Researcher: The target is a bacterial protein containing a ubiquitin-like domain, and the binder is an antibody Fv.

Target: MAKITVRLYTTLKEKVGRGKVELEAKNVADALEELREQFGTKFTDQLYDPSGKIKNYYILLLSGHTVDKEEIKKTKVKEGDILHIFPPIAGG

Starting binder: VH: EVQLVQSGAEVKKPGESLKISCKGSGYTDDVILIGWVRQMPGKGLEWMGIIIVEISIIRYSPSFQGQVTISADKSITTAYLQWSSLKASDTAMYYCARVNLDISSYTVDLWGQGTLVTVSS VL: DIVMTQTPLSSPVTLGQPASISCRSSQSLVNSDGIIDLSWLQQRPGQPPRLLIYEASKRFSGVPDRFSGSGAGTDFTLKISRVEAEDVGVYYCMQTMQLPYTFGGGTKVEIK

Predicted starting complex, target first:
Amino acid sequence: MAKITVRLYTTLKEKVGRGKVELEAKNVADALEELREQFGTKFTDQLYDPSGKIKNYYILLLSGHTVDKEEIKKTKVKEGDILHIFPPIAGG
Amino acid sequence: EVQLVQSGAEVKKPGESLKISCKGSGYTDDVILIGWVRQMPGKGLEWMGIIIVEISIIRYSPSFQGQVTISADKSITTAYLQWSSLKASDTAMYYCARVNLDISSYTVDLWGQGTLVTVSS
Amino acid sequence: DIVMTQTPLSSPVTLGQPASISCRSSQSLVNSDGIIDLSWLQQRPGQPPRLLIYEASKRFSGVPDRFSGSGAGTDFTLKISRVEAEDVGVYYCMQTMQLPYTFGGGTKVEIK
């Protein structure tokens, strides 16, 4: 378990009510599950499609590296990492 | 207060290289999106491409792909627009502009003062 | 690419009279969250563009209330209720629905 910061932007930030969330997690999937538990549908309705997959147009960025959405369970986090749930560069 | 300050006007000859800059100030720890816009003399605005400064992810407009290089130095919050070999047709005003991530519409809300590039024999 | 078509190309206006500028996009600018990805820019002579209106109808900070935007989907209008000498310049609509971002061809507002 590592203490990390999650950054939220645009509509996701607006719906969740803040742009920074500090949490403890062991990997990216665990971090997203913590956000789901803490914020519920405010978070999940924006990030996930109806099938439960992360919407294709979001970018996950972990401390300067993009995270493959198919690899979130395998993507470990370390103390002080910043996870950006980055909106698409265009609306869309 | 966030500001975008561009490098000064350039007078160049065809075939010369050039790198112009756009420095942001007043930014703190956020991800910064900078776009480049061309305005040819007496013409409208053309989107050239955009960079995510922190991670150097770049998206070029198709007509500019391979014609210019966009880059950034995140340590000084600066984006660059670069030509390896200028043409007379590159004569234009070049603007940098911020895409505001805190507005849900991805609004371009801040513009640099412009850099006039003149390429003539 | 989303094509943005502005009319008129030139709008000479008597001082104190209204001006109306139209913009049509080749596809809807309403994104998946219901937000309209349409902005209006003003470029005064010799100056960089500046933001006037975002999300089709919201005035940006410091923009006088004589500027208003309306529309949805593919048809948008910028209105200046009473044109002042400082309003001379070229006005552009701009979409941020998808990359590349695109602009209308511009409308020159001038005092006749």

Where is the site?

Modeller: It spans strand residues including Arg7, Leu61 and Phe86, the loop and helix from Tyr9 to Glu14, and the tail ending at Gly92. Binder residues carry VH or VL, all others are the target's, and numbering is sequential along each chain. Structures and binding effects alike are computed, not measured.

Researcher: How would VH E54R/I55R change engagement with the target?

Modeller: VH Glu54 has no steady contact, while VH Ile55 rests against Leu61. Predicted engagement weakens greatly. No reliable pose emerges, so contacts cannot explain why.

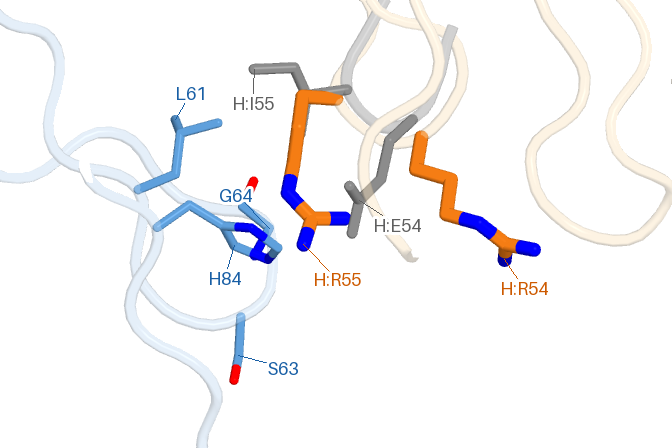
VH E54R/I55R near Leu61 and His84, with old side chains gray, new ones orange and target residues blue. Each close-up shows one of several predicted models, with close polar atoms joined by dashes; the text counts only contacts that most of the models share.

Researcher: How does VH D102E/S104T change affinity?

Modeller: VH Asp102 forms a salt bridge with Lys13, and VH Ser104 grazes Thr10 and Glu14. Predicted affinity is about unchanged, so the start remains the incumbent. The glutamate pairs with Arg7 and Lys13, and the threonine hydrogen-bonds to Glu14, without evident benefit.

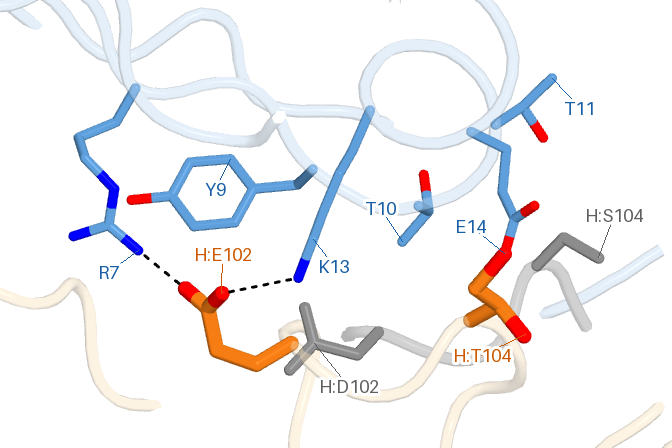
VH D102E/S104T near Arg7, Lys13 and Glu14.

Researcher: Would VH Y106P/VL Y101T strengthen the grip?

Modeller: VH Tyr106 contacts Thr10 and Pro88 through Gly91, and both tyrosines hydrogen-bond to the tail's backbone. Yes, modelled binding strengthens, making this the incumbent. The pose shifts: the proline meets Thr10, Pro87 and Ile89, the threonine has no steady contact, and VH Leu33 and VH Ile52 reach Ala90. Smaller side chains may let the tail settle differently.

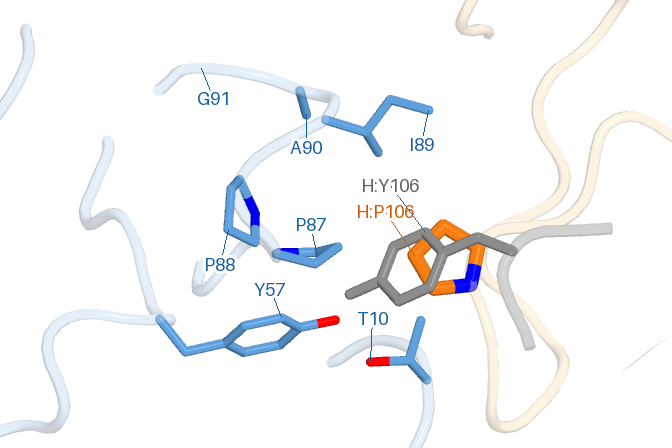
VH Y106P near Thr10, Pro87 and Ile89.

Researcher: What would VH I50Y/VL S32I do to engagement?

Modeller: VH Ile50 now brushes Ile89, and the VL Ser32 backbone hydrogen-bonds to Lys55. Computed engagement weakens. The tyrosine bonds to the tail's backbone and the isoleucine meets Lys55 and Tyr57, but VH Val99 loses Ile89 and VL Asp33 loses Tyr58, perhaps outweighing those gains.

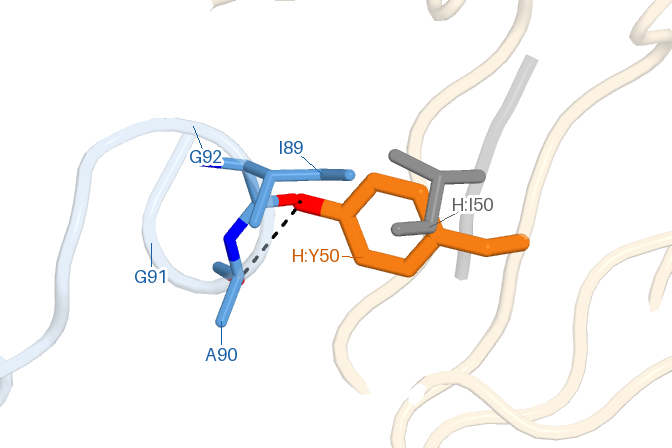
VH I50Y near Ile89 and Ala90.

Researcher: How does VH I57K/S104T affect affinity?

Modeller: VH Ile57 skims Gly64 and Ala90, and VH Ser104 hydrogen-bonds to Glu14. Predicted affinity rises, and both mutations carry forward. In a shifted pose, the lysine grazes Ile59, the threonine lies against Glu14, and the VH Val31 backbone hydrogen-bonds to Tyr9. The repositioning may help, but neither mutation is tested alone.

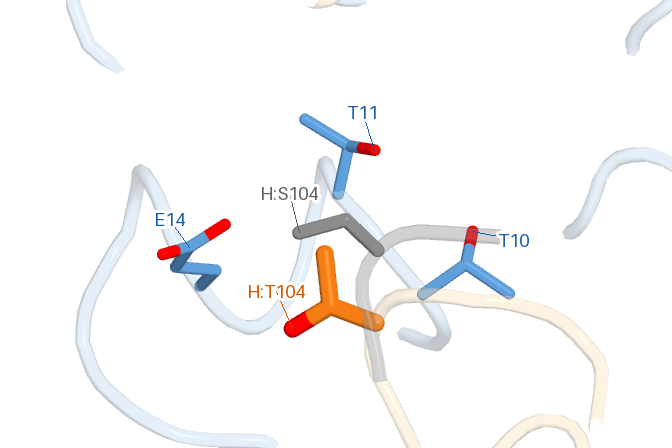
VH S104T near Thr11 and Glu14.

Researcher: Would VH D29Y/V99R tighten the grip?

Modeller: VH Asp29 pairs with Lys20, touches Ile82 and bonds through its backbone to Arg7, while VH Val99 contacts Ile89. No, the modelled grip is far weaker. The tyrosine keeps only Ile82, and the arginine scarcely reaches Thr10 and Ala90. Losing polar bonds while placing charge near a nonpolar patch is plausibly costly.

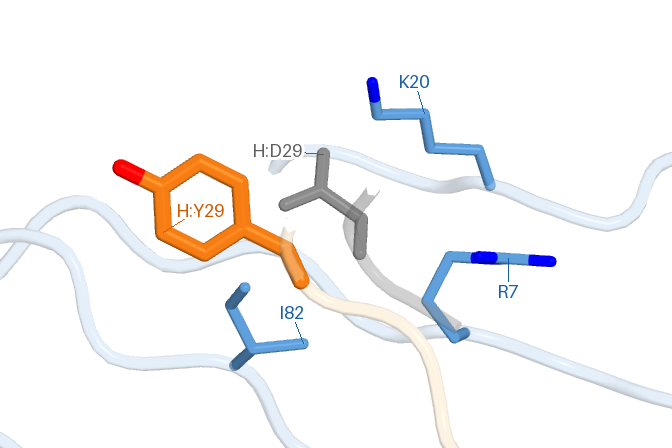
VH D29Y near Arg7, Lys20 and Ile82.

Researcher: How would VH K57Y/VL M97V alter engagement?

Modeller: VH Lys57 lightly touches Ile59, as VL Met97 does Ile89 and Ala90. Predicted engagement drops sharply. The tyrosine reaches Leu61 and the valine brushes Pro88, but the pose moves, breaking the VH Val31 bond to Tyr9 and a VH Asp102 salt bridge to Arg7. That displacement may explain the drop.

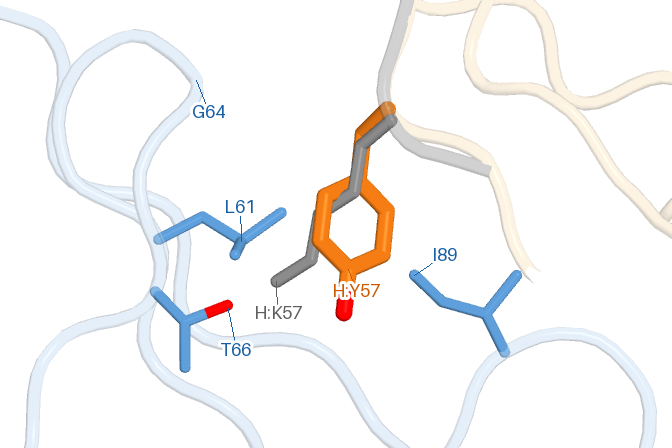
VH K57Y near Leu61 and Gly64, with the old binder laid onto the new pose.

Researcher: What does VH E54G/L101F do to affinity?

Modeller: VH Glu54 now contacts Leu61. VH Leu101 nestles against Tyr9, Thr10 and Phe86, sharing a backbone hydrogen bond with Thr10. Computed affinity falls steeply. The glycine only skims Gly64, the phenylalanine trades Thr10 for Pro87, and VH Val31 loses Tyr9. The ring may fit poorly, or glycine may loosen its loop.

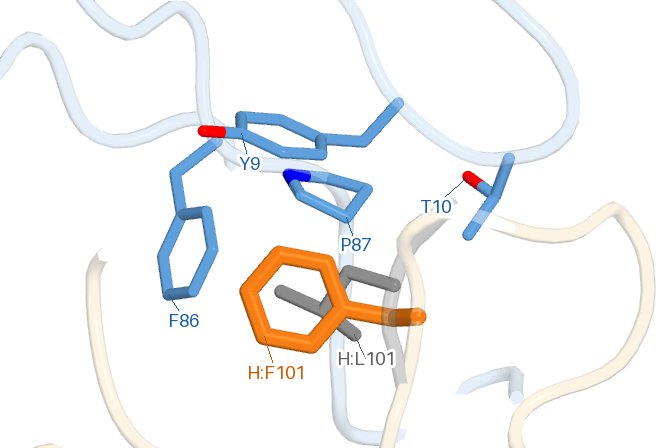
VH L101F near Tyr9, Thr10 and Phe86.

Researcher: Would VH L101Y/VL Q98Y strengthen binding?

Modeller: VH Leu101 holds Tyr9, Thr10 and Phe86, while VL Gln98 grazes Ile89 and Ala90. No, predicted binding is much weaker. VH Tyr101 keeps the leucine's contacts and adds hydrogen bonds to the tail, and VL Tyr98 brushes Gly91. Yet VH Val31 again loses Tyr9, suggesting that the ring gains contacts at a neighbour's expense.

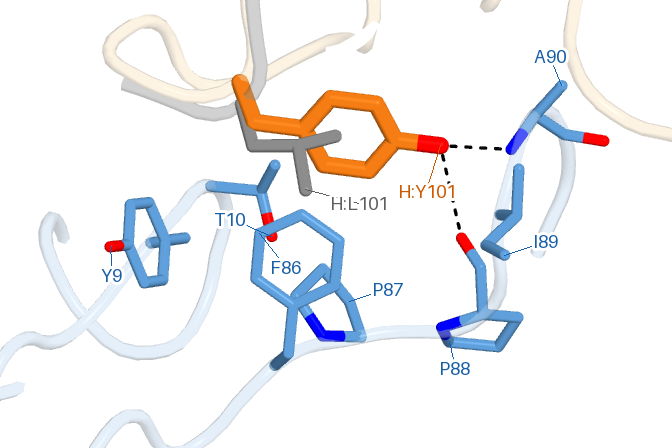
VH L101Y near Tyr9, Pro88 and Ala90.

Researcher: How would engagement respond to VH D29A/R59Y?

Modeller: VH Asp29 contacts Arg7, Lys20 and Ile82, and VH Arg59 hydrogen-bonds to the Gly92 backbone. Modelled engagement weakens greatly. The alanine just reaches His84, the tyrosine leans on Pro88, and the VH Val31 bond to Tyr9 disappears. The new packing probably cannot replace the lost polar bonds.

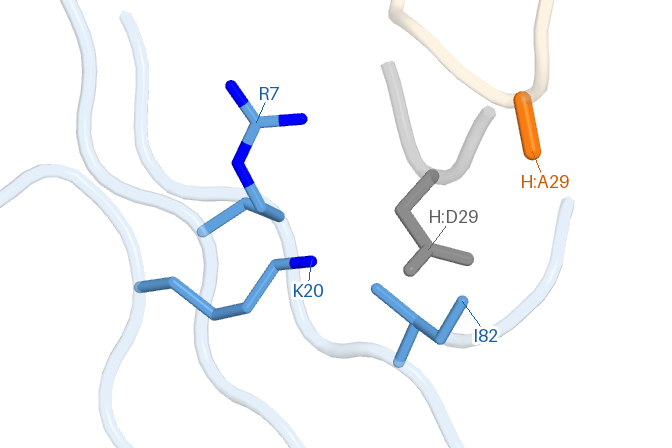
VH D29A near Arg7, Lys20 and Ile82.

Researcher: How does VH I58T/P106Y change affinity?

Modeller: VH Ile58 has no lasting contact, and VH Pro106 sits against Thr10 and Ile89. Expected affinity is far lower. The pose shifts, and neither new residue holds the target steadily. Tyrosine made contacts here in the starting design, so its fit seems to depend on the surrounding residues.

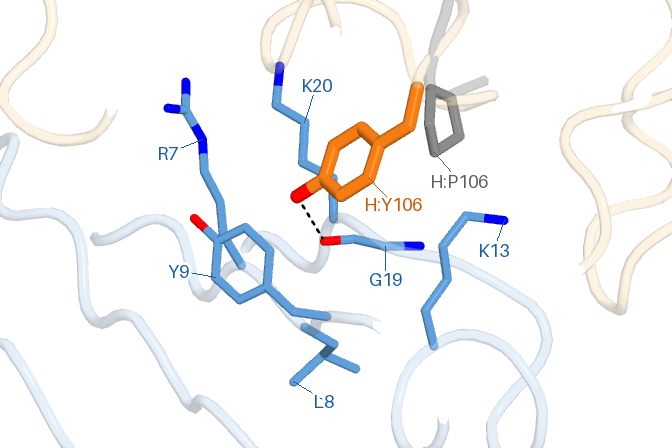
VH P106Y with Arg7, Tyr9 and Lys13, the old binder laid onto the new pose.

Researcher: Would VH I50L/VL T101L improve the grip?

Modeller: VH Ile50 grazes Ile89, and VL Thr101 lacks a steady partner. Yes, predicted binding strengthens, and this variant becomes the incumbent. VH Leu50 still only grazes Ile89, but VL Leu101 settles against it, while VH Asp29 gains a salt bridge to Arg7. Covering hydrophobic Ile89 plausibly helps, though the credit belongs to the pair.

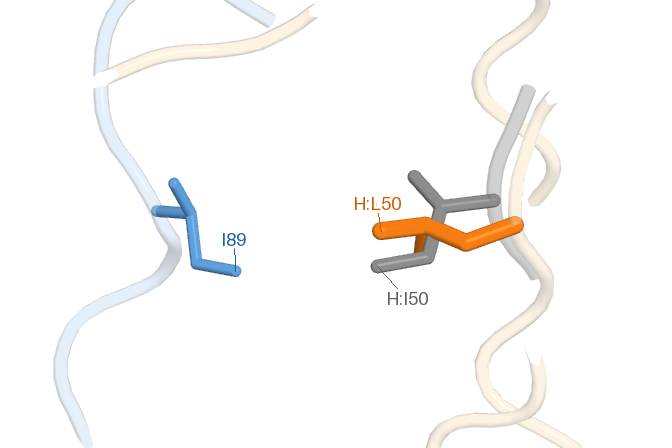
VH I50L near Ile89.

Researcher: How would VH I32Y/VL L101Y change engagement?

Modeller: VH Ile32 makes no stable contact, and VL Leu101 covers Ile89. Computed engagement is far weaker. VH Tyr32 finds no partner, VL Tyr101 hardly meets Ile89, VH Asp29 loses its Arg7 salt bridge, and VH Val31 loses Tyr9. The added bulk may disturb both CDR-H1 and the packing around the tail.

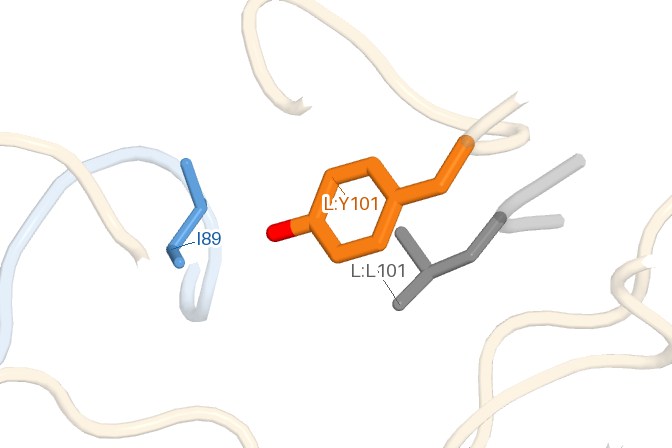
VL L101Y near Ile89.

Researcher: How does VH D29N/R59N affect affinity?

Modeller: VH Asp29 pairs with Arg7 and Lys20, and VH Arg59 bonds to Gly92. Predicted affinity stays about level, so the incumbent stands. VH Asn29 touches Ile82 and bonds through its backbone to Arg7, while VH Asn59 bonds to the Gly91 backbone. These contacts may offset the lost salt bridges.

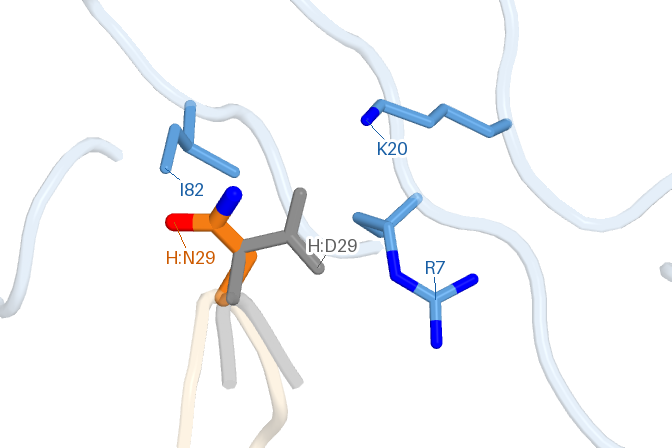
VH D29N near Arg7, Lys20 and Ile82.

Researcher: Would VH I55S/L101Y give a firmer grip?

Modeller: VH Ile55 contacts Leu61, and VH Leu101 contacts Tyr9, Thr10 and Phe86. No, the modelled grip loosens greatly. The serine merely skims Leu61 and Thr66. The tyrosine bonds to the tail's backbone, but VH Val31 loses Tyr9, as in every variant with a ring here. Crowding and lost hydrophobic contact could both contribute.

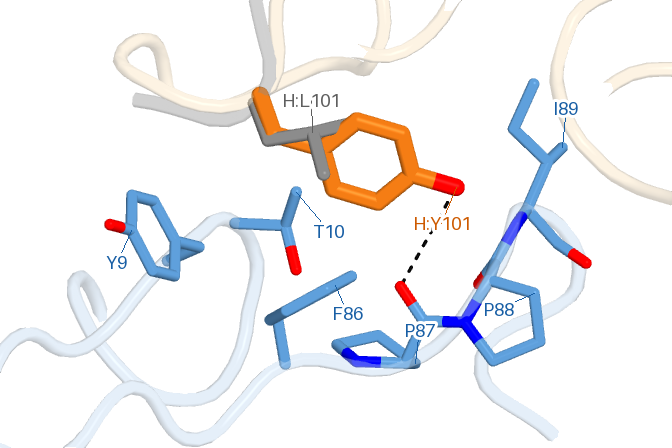
VH L101Y near Tyr9, Pro87 and Ile89.

Researcher: What would VH I55L/D102G do to engagement?

Modeller: VH Ile55 lies against Leu61, and VH Asp102 forms a salt bridge with Lys13. Predicted engagement weakens. The leucine meets Gly64 instead, and the glycine keeps only a backbone bond to Lys13. Losing the charge pair, the Leu61 contact or both is the likely cost.

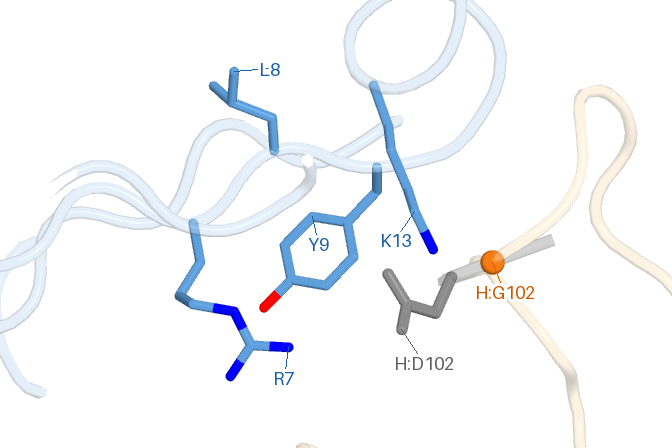
VH D102G near Arg7 and Lys13.

Researcher: Which design is best overall?

Modeller: The incumbent, carrying VH I50L/I57K/S104T/Y106P and VL Y101L, is predicted to bind far better than the start, with a confidently modelled interface.

Its sequence: VH: EVQLVQSGAEVKKPGESLKISCKGSGYTDDVILIGWVRQMPGKGLEWMGLIIVEISKIRYSPSFQGQVTISADKSITTAYLQWSSLKASDTAMYYCARVNLDITSPTVDLWGQGTLVTVSS VL: DIVMTQTPLSSPVTLGQPASISCRSSQSLVNSDGIIDLSWLQQRPGQPPRLLIYEASKRFSGVPDRFSGSGAGTDFTLKISRVEAEDVGVYYCMQTMQLPLTFGGGTKVEIK

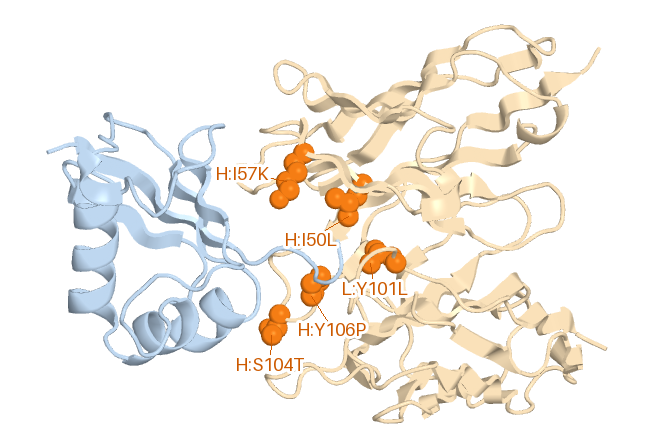
The final complex, target pale blue and binder pale orange, with side chains that differ from the start as orange spheres.

Researcher: What does this target want from a binder?

Modeller: The predictions favor aliphatic side chains on its nonpolar face: VH Val31 and VH Leu101 around Tyr9 and Phe86, VH Ile52 on Phe86, and VH Ile55 on Leu61. VH Pro106, VL Leu99 and VL Leu101 similarly surround Ile89. Backbone hydrogen bonds tie VH Val31 to Tyr9, VH Leu101 to Thr10, and VL Leu99 to Ala90.

At the charged edge, they favor an acid at VH 102 for Lys13, alongside VH Asp30 on Arg7 and VH Thr104 on Glu14. Either aspartate or asparagine appears acceptable at VH 29.

They disfavor aromatic rings at VH 101 and VL 101, replacing VH Ile55, and extra contacts that cost VH Val31 its hold on Tyr9. Because the mutations come in pairs, each single-position preference remains an inference.